User: The surface the binder covers has two characters: a greasy patch built from helix leucines L52, L55 and L56 with F26, V73, A77, I78 and I82, and a rim of charge dominated by acids, D39, D41, D71, E59, E74 and E85, with K31, R69 and K79 among them. The target is the polymerase beta nucleotidyltransferase domain-containing protein from Mucilaginibacter, and the binder is a nanobody. Numbering is sequential along each chain.

Target: MQSIAKYQQLMLPVLKKYQIRRASIFGSVAKGYDTAESDVDLLIETEPGFTLFNLLQLEEEMATLLHKRVDLVEFDAIKQSIKEEVLQSAVVIL
Starting binder: DVQLQASGGGSVQAGGSLRLSCVASQNIDDFLSVGWYRQVPGSQRERVALIKYAYIEYAGSVEGRFTISRDNAKNSIYLQMNNLKPEDSAVYYCRAKRADSYWGQGTQVTVSS

How does the starting design sit there?

Model: In the model, binder L32 and Y53 cover the greasy patch, Y55 rests on L52 and L56, and K52, R95, K97 and R98 pair with target acids. These structures are computed, and so is every verdict on whether a mutation strengthens, weakens or preserves binding; nothing here was measured.

User: Round one joins Y53A + R98H. What do those positions do beforehand, and how does the pair fare?

Model: Y53 lies against V73 and A77 and hydrogen-bonds to the backbone of E74, while R98 forms a salt bridge with E85. The pair ranks worse than the starting design, which stays the running best. The model gives no reliable placement for either new side chain. Alanine is much smaller than tyrosine, which may leave the patch less covered, but the two effects can't be separated.

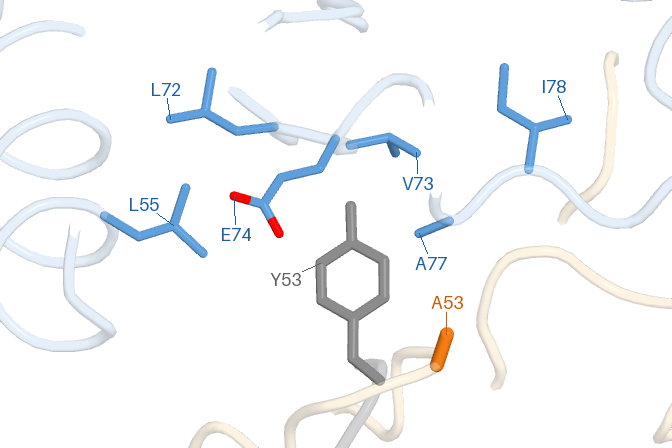
Y53A near target residues V73, E74 and A77, with the old side chain in gray, the new one in orange and the target in blue. Only one of the repeated predictions is pictured each time, with dashes for its possible hydrogen bonds; the text goes by what most predictions agree on, which may be fewer bonds.

User: Next, L32K + Y55F, again on the starting design?

Model: L32 is buried against F26, V73, I78 and I82; Y55 covers L52 and L56. This double mutation ranks far worse, so the running best is unchanged. Neither new residue has a trustworthy modelled position. A likely contributor is lysine's charge, a poor match for a greasy pocket, though Y55F may share the blame.

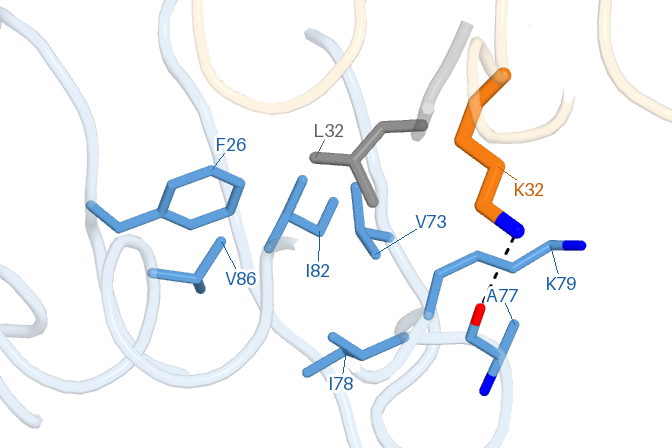
L32K beside target residues F26, V73, I78 and I82.

User: What about D30E alone? The acid stays, one carbon longer.

Model: D30 touches K79 and I82 and hydrogen-bonds to S81. The mutation ranks about the same as the running best, and it isn't carried forward. E30 makes only slight contact with K79 and I82, while neighbouring D29 now pairs with K79. Keeping the negative charge near that lysine probably helps explain the small effect.

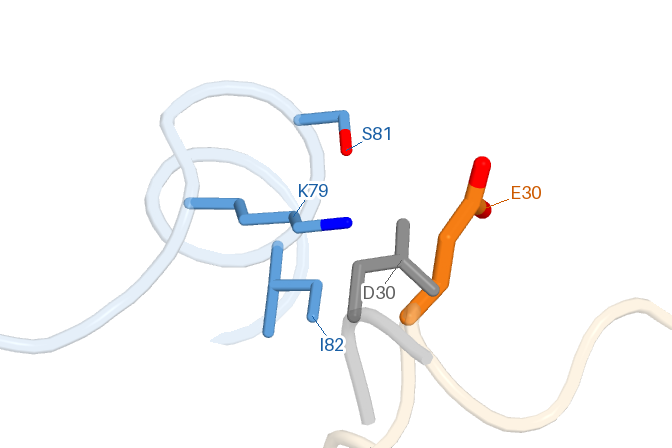
D30E near target residues K79, S81 and I82.

User: Then L32M + Y53F + R98Y, still from the starting design?

Model: These are the L32 and Y53 contacts with the greasy patch, plus the R98 salt bridge to E85. The trio is expected to reduce affinity, and the starting design remains the running best. None of the three replacements is placed with confidence. Tyrosine can't replace arginine's charge opposite E85, which may matter, but the trio hides each mutation's share.

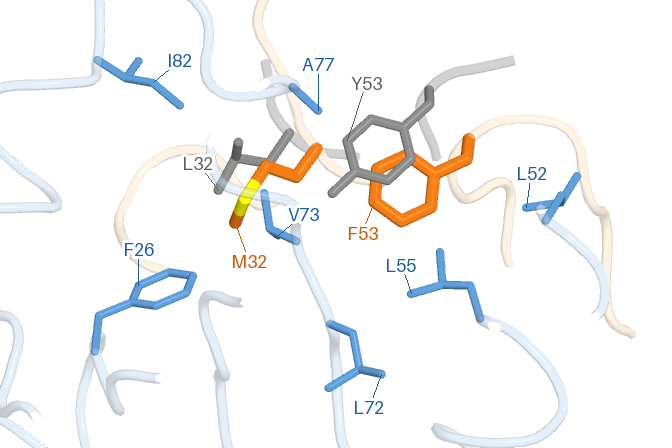
L32M and Y53F over target residues F26, L52, L55, V73, A77 and I82.

User: F31L + R95K: one at the edge, one among the acids?

Model: Yes. F31 only grazes I82, whereas R95 bridges both D39 and D71. Together they rank about the same as the running best, which stays in place. L31 has no lasting contact; K95 keeps D39 but loses D71, and K97 now also pairs with D39. The retained positive charge plausibly softens the change.

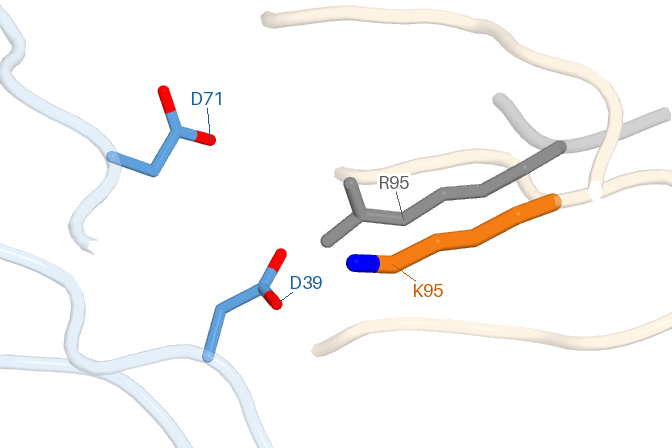
R95K facing target residues D39 and D71.

User: Now L32I + K52F + A54R. What are the old roles?

Model: L32 fills the greasy pocket, K52 pairs with E59 and hydrogen-bonds to the backbone of L72, and A54 touches nothing steadily. This trio ranks better and becomes the running best. I32 still meets F26, V73 and I82, F52 lies on L52 and L55, and R54 lightly touches F50 and E74. The added greasy contact from F52 may compensate for its lost salt bridge, but no single mutation can claim the gain.

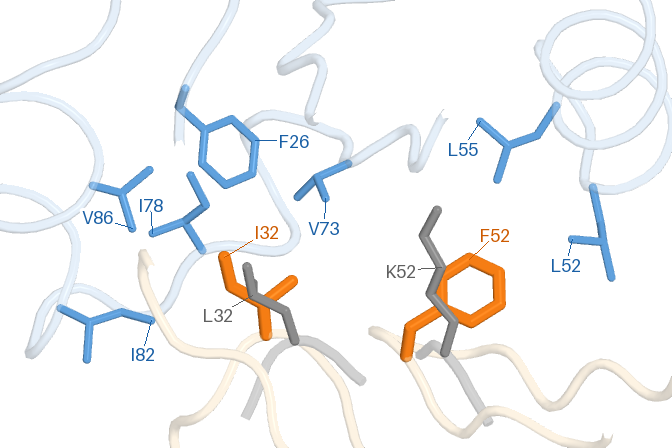
L32I and K52F near target residues F26, L52, L55, V73 and I82.

User: On that new design, Y53E + R95H?

Model: Here Y53 contacts E74, D76 and A77, and R95 bridges D39 and D71. The pair ranks far worse and is dropped. Neither replacement gets a dependable position. Glutamate would bring negative charge towards E74 and D76, so repulsion is a reasonable suspicion, although R95H is also in play.

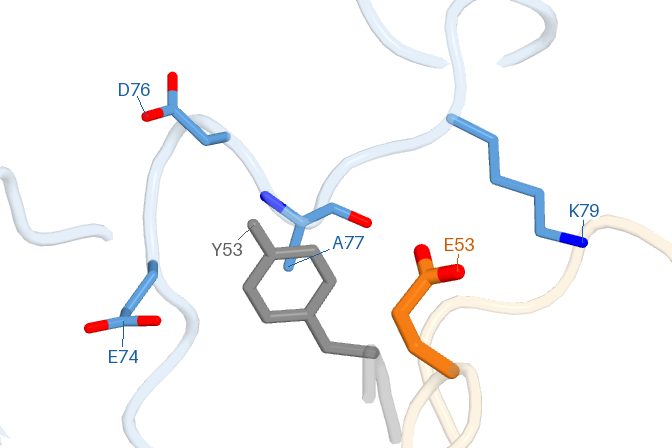
Y53E near target residues E74, D76 and A77.

User: Same position, different chemistry: Y53I on its own?

Model: The tyrosine's contacts are the same: E74, D76 and A77. This single mutation is expected to enhance affinity, and it is carried forward as the running best. I53 rests on A77 alone, and the whole binder shifts: Q44 now meets E37, and R47 trades E59 for D39. A greasy side chain suits A77, but the shift may contribute as much as the local contact.

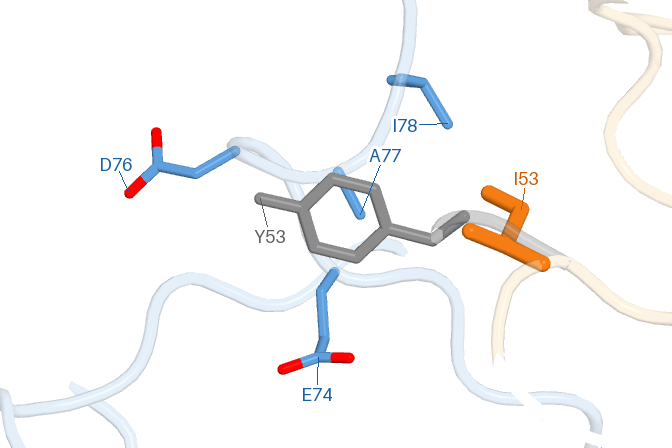
Y53I near target residues E74, D76, A77 and I78.

User: From there, I32T + Y55I?

Model: I32 sits on F26, V73 and I82; Y55 covers L52 and L56 and hydrogen-bonds to E59. The combination ranks far worse, leaving the running best as it was. The model can't settle either new residue. Isoleucine has no hydroxyl to keep a hydrogen bond with E59, one possible cost, while the smaller, more polar threonine may add another.

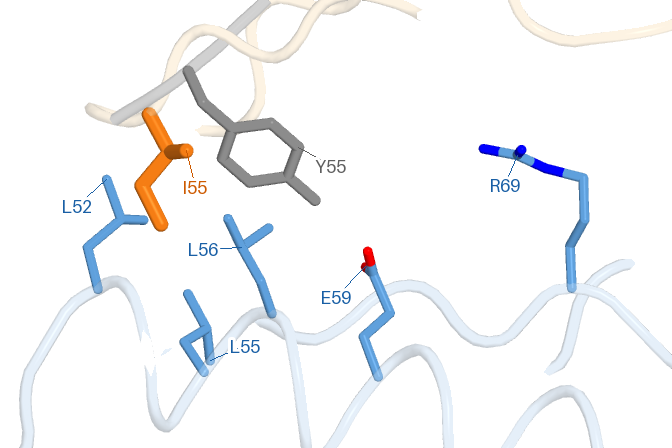
Y55I near target residues L52, L56 and E59.

User: I28L + F52K would put lysine back at 52. What does F52 do now?

Model: After the shift it touches only D71, and I28 touches nothing steadily. The pair ranks better and is the new running best. K52 forms salt bridges with both E59 and D71, and R54 now reaches L55; L28 still has no steady contact. Lysine's charge between two acids is the likelier source of the gain, though I28L wasn't tested separately.

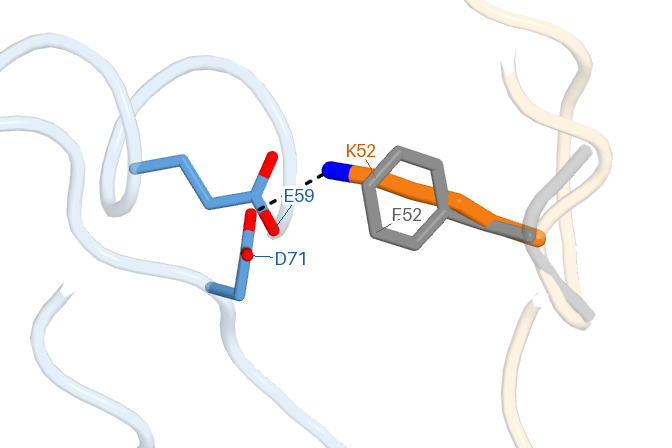
F52K between target residues E59 and D71.

User: Next, I32L + R54L + Y55R on this design?

Model: I32 contacts F26, V73, I78 and I82. R54 lies along L52 and L55 and pairs with E74, while Y55 covers L52 and L56 and hydrogen-bonds to E59. The trio ranks worse, so it is not kept. L32 holds all four of its contacts, L54 barely reaches L52 and E74, and R55 gains a salt bridge with E59 but loses L52. Leucine's lack of charge opposite E74 may be part of the cost.

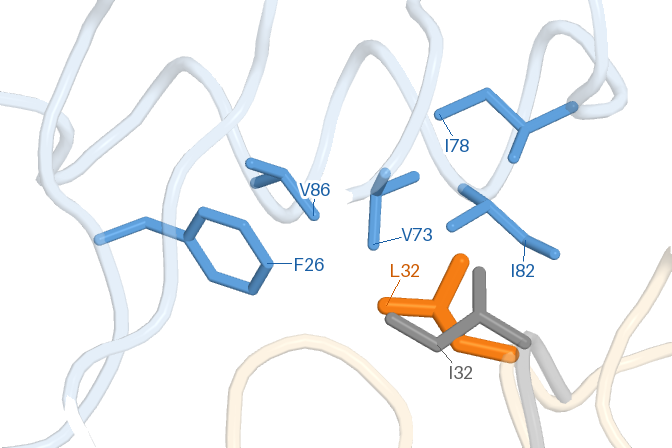
I32L on target residues F26, V73, I78 and I82.

User: And R54Q + Y55D?

Model: The same R54 and Y55 contacts are at stake. This pair is expected to reduce affinity, and the running best stands. Q54 only brushes L52, L55, E74 and A77, and D55 only brushes L56. An acid is a poor substitute for an aromatic ring over leucines, which may explain some of the loss.

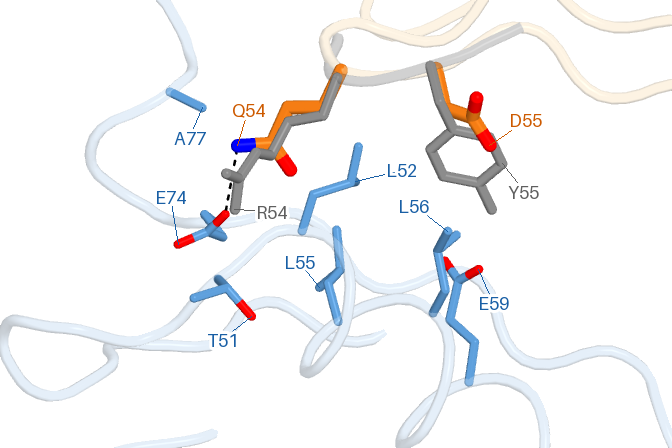
R54Q and Y55D near target residues L52, L55, L56, E59 and E74.

User: R54D + Y55R, then, swapping the character of both?

Model: R54 again starts on L52, L55 and E74, and Y55 on L52, L56 and E59. Compared with the running best, the pair ranks worse and goes no further. R55 pairs with E59 and still touches L56, but D54 keeps only L52 and sits near E74. Like charges there probably work against it.

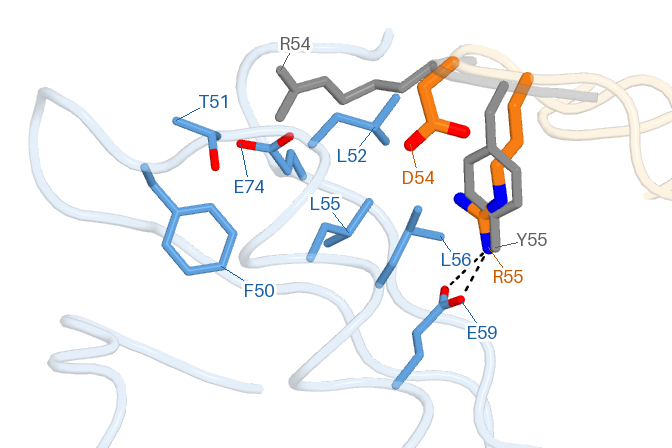
R54D and Y55R near target residues L52, L55, L56, E59 and E74.

User: What if R54D comes with D29G instead?

Model: D29 merely skims K79 and I82, while R54 has its leucine contacts and E74 salt bridge. This version ranks far worse and is set aside. G29 still skims K79; D54 has lost both leucines and faces E74 with the same charge. That repulsion is a plausible cause, but this pair alone can't exclude a part for D29G.

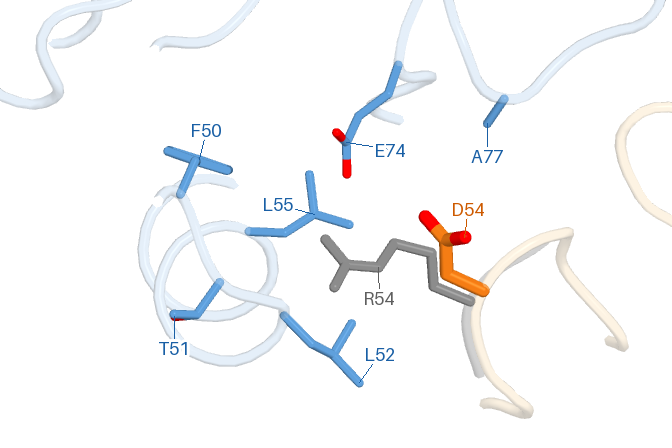
R54D near target residues L52, L55 and E74.

User: D30E + R54H?

Model: D30 now forms a salt bridge with K79, and R54 is as before. The pair ranks about the same, so the running best doesn't change. E30 keeps the K79 salt bridge; H54 touches L55 and E74 and hydrogen-bonds to the backbone of E74. Those retained contacts may explain why little changes.

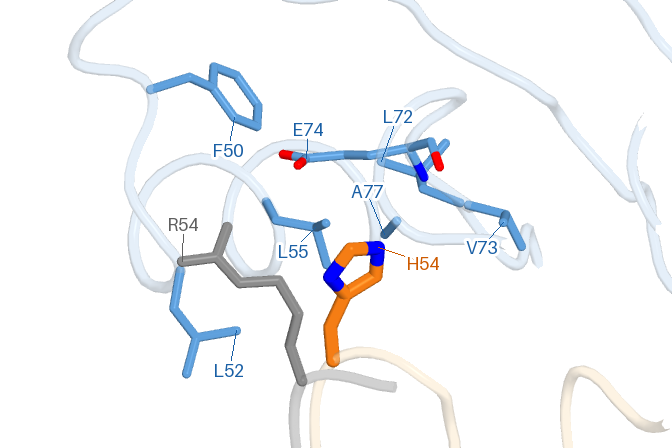
R54H near target residues L55 and E74.

User: F31W, a larger aromatic at the edge?

Model: F31 barely meets I82. The mutation ranks about the same and isn't adopted. W31 also barely meets I82, so the extra size seems to find little new surface.

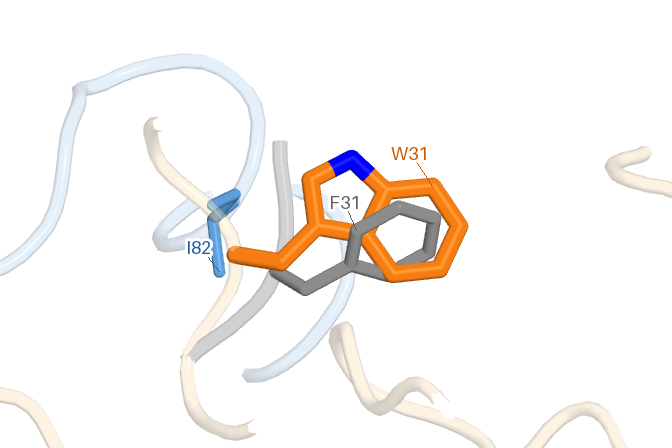
F31W at the edge of target residue I82.

User: And R54D by itself?

Model: R54 contacts L52 and L55 and bridges E74. Alone, the mutation ranks far worse than the running best, which is retained. D54 loses the leucines and sits near E74. Reversing the charge beside an acid is the likely problem, and this round shows that R54D is harmful in the predictions without any partner.

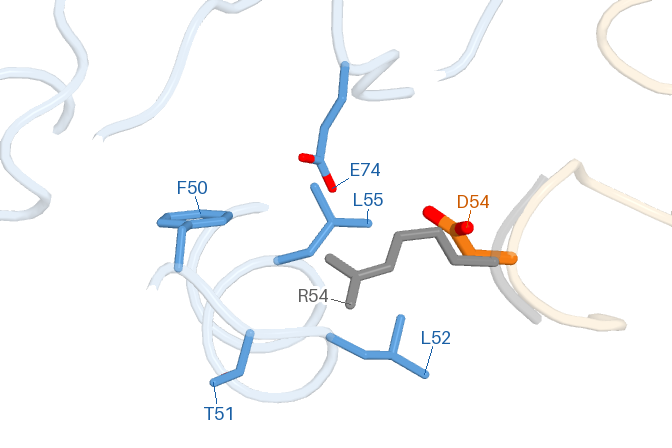
R54D near target residues L52, L55 and E74.

User: So which design ends up on top, and what does this target want?

Model: The best is the design from the I28L + F52K round. It differs from the start by I28L, L32I, Y53I and A54R, with K52 back in place, and it ranks far better than the start.

Final binder: DVQLQASGGGSVQAGGSLRLSCVASQNLDDFISVGWYRQVPGSQRERVALIKIRYIEYAGSVEGRFTISRDNAKNSIYLQMNNLKPEDSAVYYCRAKRADSYWGQGTQVTVSS

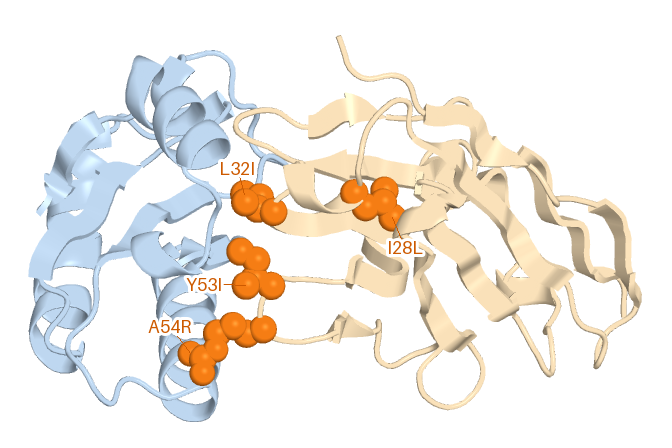
The whole final complex, with the target in pale blue, the binder in pale orange and the side chains that differ from the start as orange spheres.

User: And the lessons?

Model: The predictions favor a greasy centre ringed by positive charge. At 32, use isoleucine or leucine against F26, V73, I78 and I82; lysine, threonine and methionine all appear in losing combinations. At 53, isoleucine over A77 is the one clear single gain, while alanine, phenylalanine and glutamate fall in losing company.

At 54, arginine does two jobs, lying along L52 and L55 and pairing with E74. Avoid aspartate there; histidine looks tolerable, though it was tested only alongside D30E. At 55, keep tyrosine for L52, L56 and E59: every round that replaces it loses, but always with another mutation present.

At 52, lysine suits E59 and D71 in the final pose, although phenylalanine was part of an earlier gain. K97 and R98 answer D41 and E85, and both replacements of R98 sit in losing groups. At 30, an acid facing K79 is enough, whether aspartate or glutamate. Position 31 offers little to gain. Above all, avoid placing negative charge beside E74, or polar and charged groups in the greasy pocket. Whether the design truly binds remains unknown.